Interviewer: What chemical problem does this site pose?

Designer: A binder has to match charged and polar helical surfaces, along with tyrosines and an adjoining loop, replacing the hydrogen bonds to water that it displaces. The target is an archaeal NTP pyrophosphohydrolase MazG-like domain-containing protein, and the binder is a nanobody. All structures and binding effects here are predictions, not experimental findings.

Interviewer: The target sequence is: MRKLQSEVDELVNELGGYWKPFEMLAALIEELGEFSKEMLKFEGIKGENSKEKLIEEFGDVLFALVCIANYYGIDCEEALRKSISKYANRDLNLWK

The starting nanobody, numbered sequentially along its chain, is: EVQLVESGGGLVQAGGSLRLSCVASGIDISSRYTAWYRQPPGNERDWVATIGPGGTSYADSVKGRFTVSRDNAKNTLYLQMNSLEPEDTATYYCWDAASDIWGQGTLVTVSS

Here is the predicted structure of the unmutated complex.
């Protein structure tokens, strides 16, 4: 994850820097919508599917999220590890 | 030439404080994703703290004791280290994400 956050930070700085926080949030929501549309196609609910387009829109969602993480100084790997640990402990406690 | 230079390391007694500096040249770090890492003797480099344009985050082991900050006018990244313990003994490195450049490191030794 560190290498990928580095590559995103490099690109964003070449493009003039990070947008305002709510602009970046709006961009993330837009990409989630595009990814959702490709999911609907892939699950046979809408139109023709494309694995390549599903991957592309997933990549766009990830890119938008990493921009926000870099903006707030969030280490993506550590943040994800914390969530993994949280859900592992919560689910184990609810096991029946 | 892009360069990051750490300073402010040294020998300190447990419970003490140090402030590390990382001066950047050849790049402007003022709105970048930048971080502090540390390498304890004989161990791998561990993440300590990160600062971006809009916020900071910290490893659990240093949260509440260490503060990362940036002076954009001086193009300098800081790490304020309080309540130091012997396990904080390490070489401390600053890192700039966009350039993928590391400083040379500054040694912090915390004695009991």
């Amino acid at each position: 994850m560190r290498k990928l956050q580095s590559e995103v930070d490099e690109l964003v700085n070449e493009l003039g820097g990070y947008w305002k926080p709510f602009e970046m949030l709006a961009a993330l929501i837009e990409e989630l919508g595009e990814f959702s549309k490709e999911m609907l196609k892939f699950e046979g609910i809408k139109g023709e599917n494309s694995k390549e387009k599903l991957i592309e829109e997933f990549g766009d969602v990830l890119f938008a999220l990493v921009c926000i993480a870099n903006y707030y100084g969030i280490d993506c790997e550590e943040a994800l590890r914390k969530s993994i640990s949280k859900y592992a402990n919560r689910d184990l406690n609810l096991w029946k | 030439e892009v360069q990051l230079v750490e300073s402010g390391g040294g020998l300190v007694q447990a419970g003490g404080s140090l402030r590390l500096s990382c001066v950047a040249s050849g790049i402007d770090i003022s709105s970048r994703y930048t971080a502090w890492y540390r390498q304890p003797p004989g161990n791998e480099r561990d993440w300590v703290a990160t600062i971006g344009p809009g916020g900071t985050s910290y490893a659990d082991s240093v949260k509440g004791r260490f503060t990362v900050s940036r002076d954009n006018a001086k193009n300098t990244l800081y790490l304020q280290m309080n309540s130091l313990e012997p396990e904080d003994t390490a070489t401390y490195y600053c890192w700039d994400a966009a350039s993928d450049i590391w400083g040379q490191g500054t040694l912090v030794t915390v004695s009991s």

Trial 1 changes the binder's T to I at position 50, S to T at position 57 and A to S at position 98. What do the original residues touch?

Designer: In CDR2, T50 rests against the target's G73, and S57 hydrogen-bonds to that glycine's backbone. In CDR3, A98 contacts the target's D9 and E10, its backbone bonding to D9. The predicted effect is negative. No reliable binding arrangement emerges, and no single substitution can be blamed. The starting design remains the baseline.

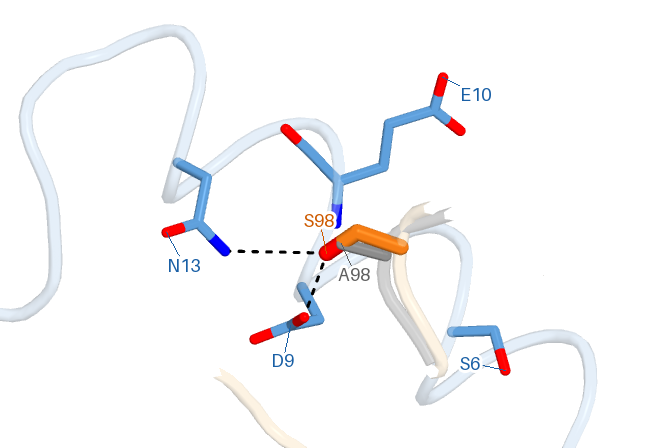
A98S near target S6, D9, E10 and N13, with the old side chain gray, the new one orange and target residues blue. Each close-up shows one of several predicted models, with close polar atoms joined by dashes; the text goes by what most predictions agree on, which may be fewer bonds.

Interviewer: Trial 2 changes Y to L at position 33, T to M at position 34 and A to G at position 97. What happens?

Designer: In CDR1, Y33 lies against the target's Q5, D9, N70, G73 and I74, hydrogen-bonding to Q5 and the I74 backbone, while T34 has no consistent partner. A97, in CDR3, touches target S6 and D9, its backbone bonding to S6. Together the substitutions have a positive predicted effect and join the baseline. L33 retains the Q5, D9 and N70 packing and trades the tyrosine's hydrogen bonds for a backbone bond to D9. G97 keeps only the S6 bond, and M34 still lacks a steady partner. Smaller side chains may let the binder's backbone approach the helix, though the credit cannot be divided.

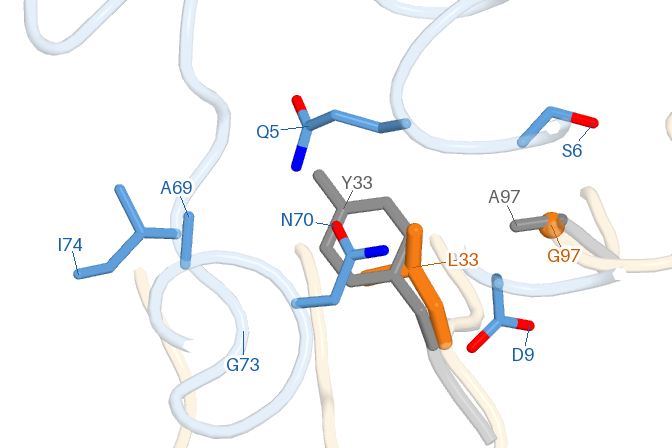
Y33L and A97G near target Q5, S6, D9, N70, G73 and I74.

Interviewer: What about trial 3, with G to I at position 54, G to R at position 55 and D to N at position 100?

Designer: CDR2's G54 bonds backbone to backbone with the target's Y71, and G55 grazes Y71 through G73. D100, in CDR3, forms a salt bridge with target R2. The predicted effect is strongly negative, leaving no credible complex. Replacing glycines could strain the CDR2 turn, and asparagine lacks the bridge's charge; either might contribute.

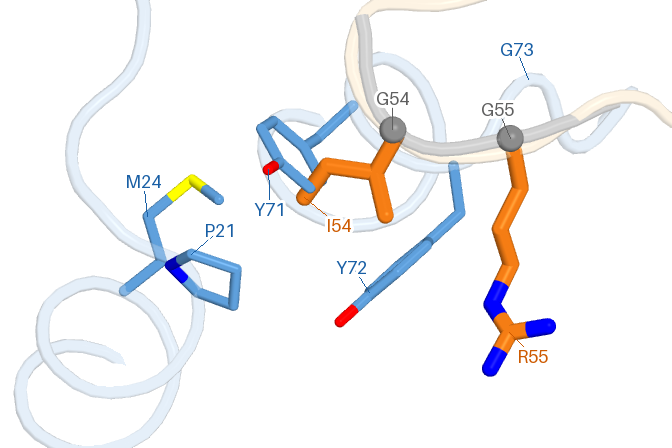
G54I and G55R, overlaid on the baseline pose, near target Y71, Y72 and G73.

Interviewer: Trial 4 brings I to V at position 51, T to Y at position 56 and D to S at position 100.

Designer: In CDR2, I51 only brushes the target's G73, and T56 shares a backbone hydrogen bond with Y72. D100 pairs with target R2. The predicted effect is negative, so the baseline stands. V51 and Y56 preserve the old contacts, while S100 swaps the salt bridge for a hydrogen bond to target S6. In the framework, Y37 gains a hydrogen bond to R2 but W102 stops packing against it. The cost plausibly lies around that arginine.

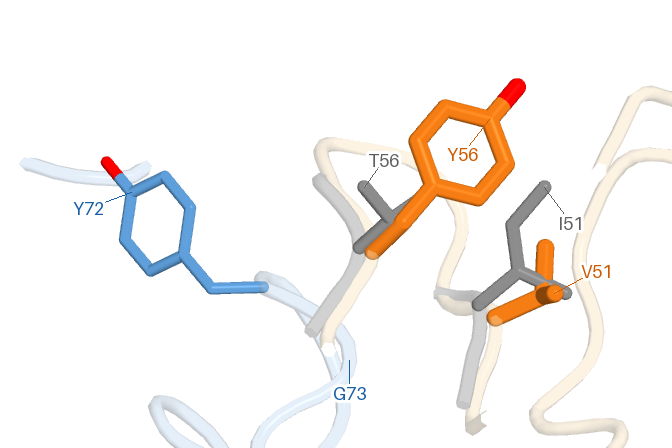
T56Y and I51V near target Y72 and G73.

Interviewer: Trial 5 is a single substitution, G to Y at position 97. How does it fare?

Designer: G97 hydrogen-bonds through its backbone to the target's S6. Tyrosine has a large negative predicted effect, and the binder finds no dependable placement. With the backbone so near the helix, an aromatic ring probably has no room.

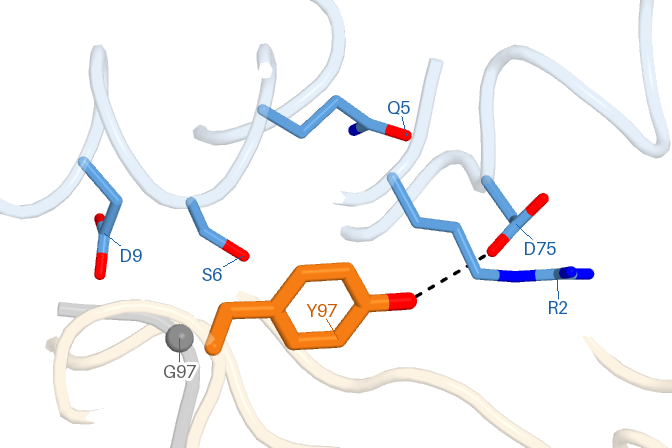
G97Y near target R2, Q5, S6 and D9.

Interviewer: And trial 6, L to V at position 33 with S to A at position 57?

Designer: L33 nestles against the target's Q5, D9 and N70, its backbone bonding to D9. S57 now bonds to the target's G73 backbone through both main chain and hydroxyl. The predicted effect is sharply negative, with no convincing pose. Valine has less reach and alanine has no hydroxyl, so either could undermine the fit.

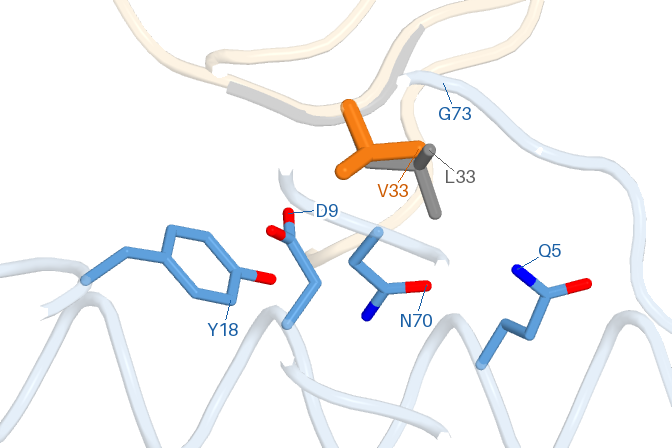
L33V, overlaid on the baseline pose, near target Q5, D9 and N70.

Interviewer: Trial 7 takes A to S at position 98 by itself. What follows?

Designer: A98 touches the target's D9 and E10, with a backbone bond to D9. Here the predicted effect is positive, and S98 enters the baseline. It keeps the backbone bond and adds hydrogen bonds to target D9 and N13. A small hydroxyl seems better suited than a methyl to this polar patch. That casts suspicion on the other substitutions in trial 1, although the background differs.

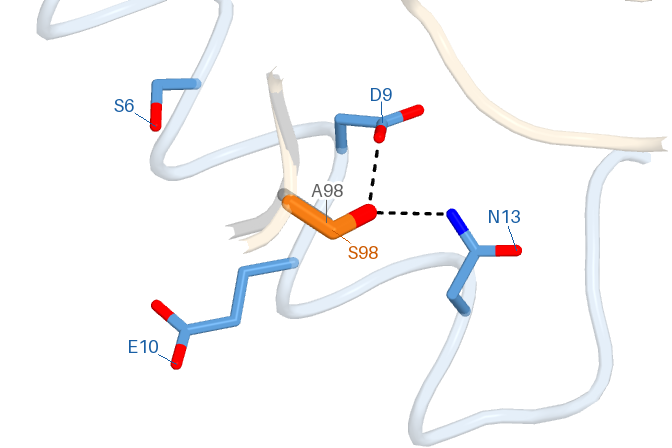
A98S near target S6, D9, E10 and N13.

Interviewer: Trial 8 pairs I to E at position 51 with G to R at position 52.

Designer: Both CDR2 residues make only glancing contact, I51 with the target's G73 and G52 with N70, Y71 and G73. The predicted effect is heavily negative, and no trustworthy complex forms. Glutamate may disturb the nanobody's own hydrophobic packing, while arginine may crowd the end of the target helix.

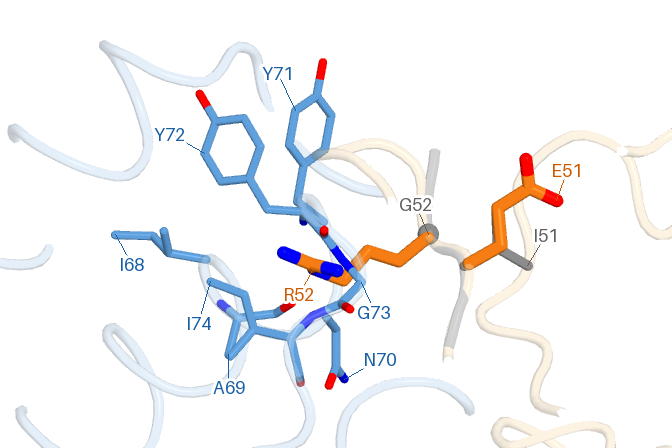
I51E and G52R, overlaid on the baseline pose, near target N70, Y71 and G73.

Interviewer: What of trial 9, G to M at position 52 and G to S at position 97?

Designer: G52 skims the target's N70, Y71 and G73, and G97 bonds to S6. A large negative effect is predicted, without a settled pose. Methionine could be too bulky at 52. The starting design accommodates alanine at 97, so serine there is a less obvious problem, but the two are not separated.

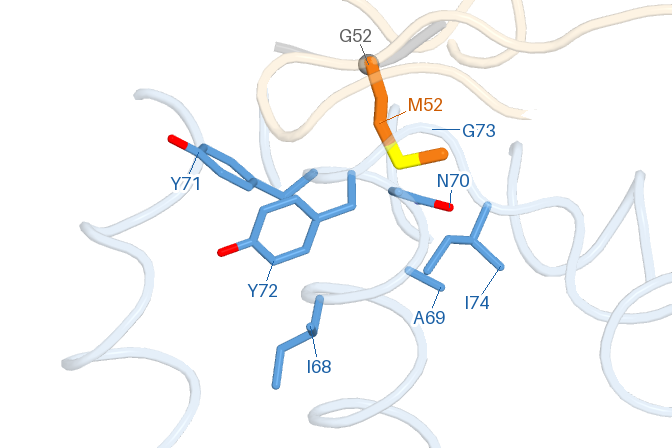
G52M, overlaid on the baseline pose, near target N70, Y71 and G73.

Interviewer: Trial 10 changes only S to R at position 57.

Designer: S57 holds the target's G73 backbone through its hydroxyl and main chain. For arginine, the predicted effect is strongly negative, and the docking becomes unreliable. The site probably needs a short, precisely placed hydrogen-bonding group. That also fits the alanine and threonine variants, since one lacks the hydroxyl and the other adds a branch beside it.

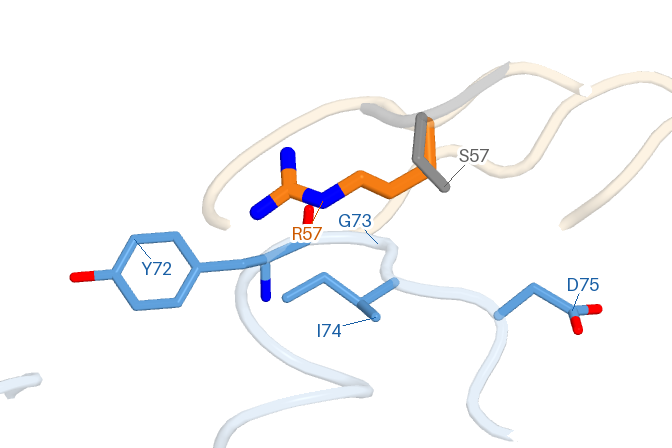
S57R, overlaid on the baseline pose, near target Y72, G73, I74 and D75.

Interviewer: In trial 11, we have S to F at position 31 and T to L at position 56. What comes of that?

Designer: CDR1's S31 lightly touches the target's N13 and Y18, and T56 bonds to the Y72 backbone. The pair's predicted effect is very negative, with no credible placement. The contacts do not explain this, since position 31 is peripheral and the bond at 56 survives a tyrosine in trial 4.

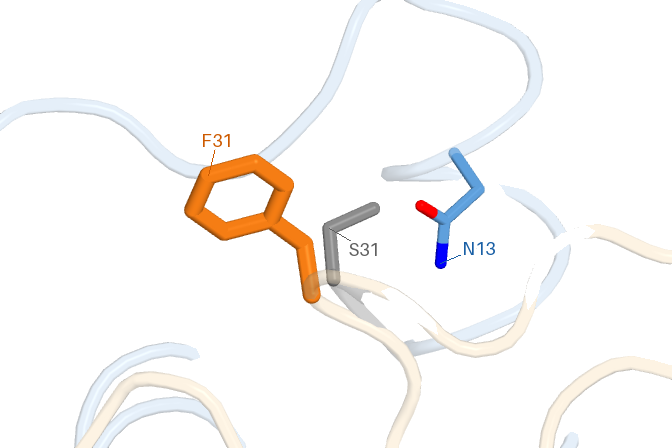
S31F, overlaid on the baseline pose, near target N13.

Interviewer: Trial 12 is D to Q at position 100, alone.

Designer: In this baseline, D100 forms salt bridges with the target's R2 and K3. Glutamine's predicted effect is large and negative, and no reliable pose remains. Losing the charge beside this basic patch is the likely cause, consistent with the asparagine and serine variants.

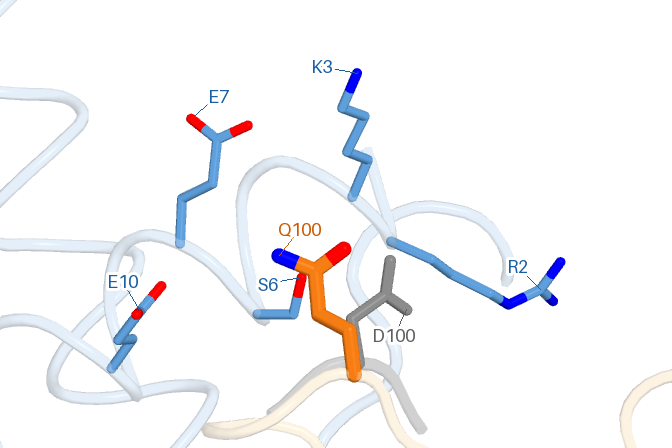
D100Q near target R2, K3 and S6.

Interviewer: How about trial 13, with G to L at position 52, G to N at position 54 and G to L at position 55?

Designer: G54 bonds to the target's Y71 backbone, while G52 and G55 brush the stretch from N70 to G73. The predicted effect is severely negative, leaving the binder's position unresolved. Glycine allows tight turns and close approach, which this loop may need, though none of these positions is tested alone.

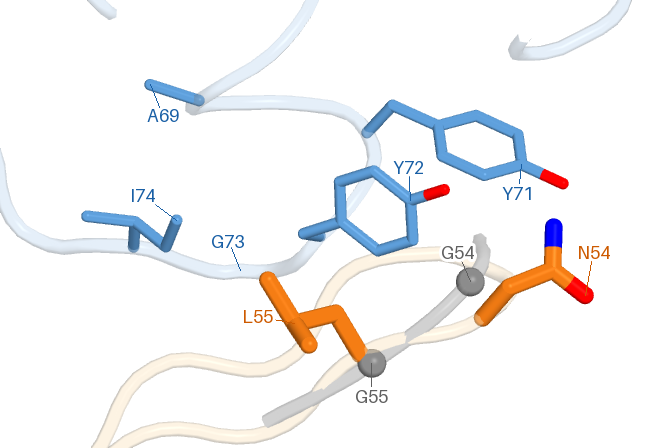
G54N and G55L, overlaid on the baseline pose, near target Y71, Y72 and G73.

Interviewer: Trial 14 changes S to K at position 31 and R to H at position 32. What is the result?

Designer: These CDR1 residues sit at the rim, S31 grazing the target's N13 and Y18, and R32 grazing D9. The predicted effect is positive, and both substitutions carry into the baseline. K31 has the same faint contacts, and H32 brushes N13 as well as D9. Such small differences leave the gain unexplained.

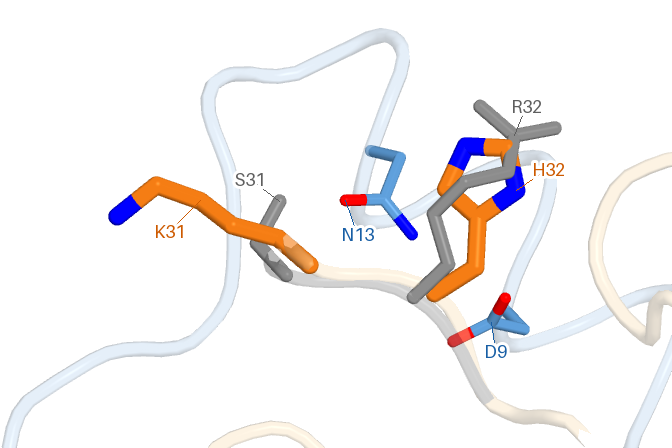
S31K and R32H near target D9 and N13.

Interviewer: Trial 15 combines K to N at position 31 with S to Y at position 57.

Designer: K31 just reaches the target's N13 and Y18, whereas S57 bonds to the G73 backbone. The predicted effect comes out strongly negative, with no dependable complex. Given the arginine result, bulk at 57 is the likelier cause, but N31 may contribute.

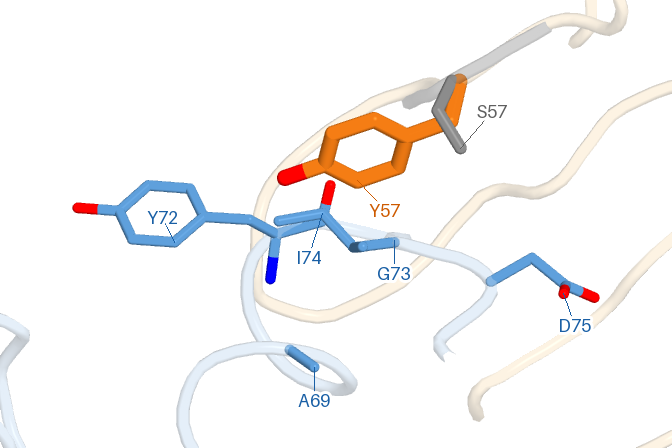
S57Y, overlaid on the baseline pose, near target Y72, G73, I74 and D75.

Interviewer: And trial 16, S to E at position 98 with D to W at position 100?

Designer: S98 hydrogen-bonds to the target's D9 and N13, while D100 now only skims K3 and S6. Their replacement has a large negative predicted effect, and no convincing arrangement appears. Glutamate may be repelled by target D9 and E10, and tryptophan puts bulk in place of charge near the basic patch.

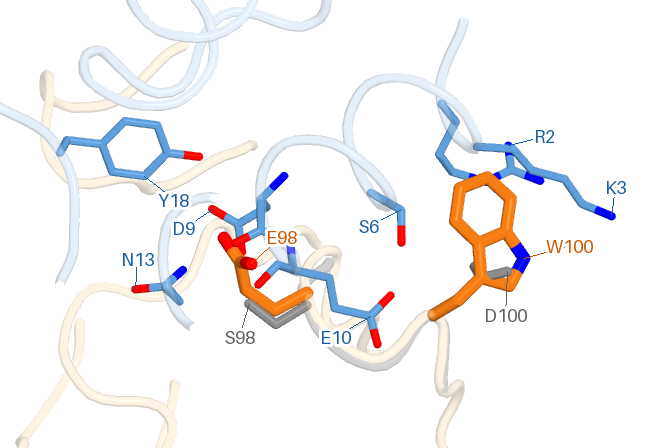
S98E and D100W near target R2, K3, D9, E10 and N13.

Interviewer: Which design is best overall?

Designer: The baseline from trial 14, carrying S31K, R32H, Y33L, T34M, A97G and A98S. Its predicted binding is far better than the start's, with moderate confidence in the interface. Its sequence is: EVQLVESGGGLVQAGGSLRLSCVASGIDISKHLMAWYRQPPGNERDWVATIGPGGTSYADSVKGRFTVSRDNAKNTLYLQMNSLEPEDTATYYCWDGSSDIWGQGTLVTVSS

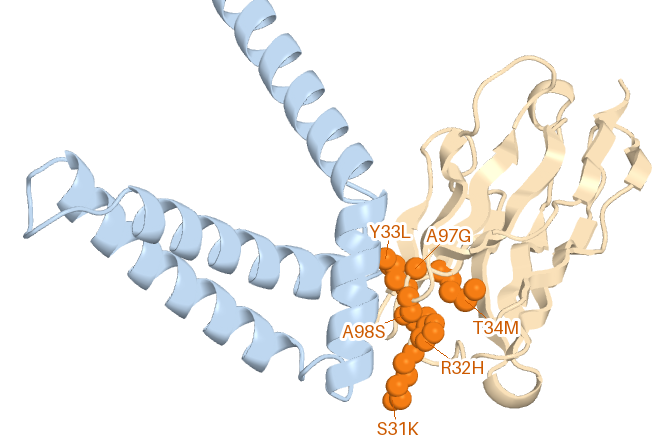
The final complex, with the target pale blue, the binder pale orange and side chains that differ from the start as orange spheres.

Interviewer: What does this target want from a binder?

Designer: Along the target's first helix, the predictions favor leucine at binder position 33 against Q5 and D9, a minimal residue at 97 beside S6, and a small hydroxyl at 98 for D9 and N13. Against target Y71 through G73, they favor a glycine-rich CDR2, with backbone bonds from 54 and 56 and serine at 57.

The binder's aromatic Y37, W95 and W102 cover target R2, W47 meets D75 and E78, P53 meets Y18 and Y71, and D60 pairs with K82, though none of these is varied. Aspartate is preferred at 100, even though its salt bridges are absent from the final model. The predictions argue against removing that charge, adding bulk at 57 or 97 and, less certainly, replacing the CDR2 glycines or placing an acid at 98.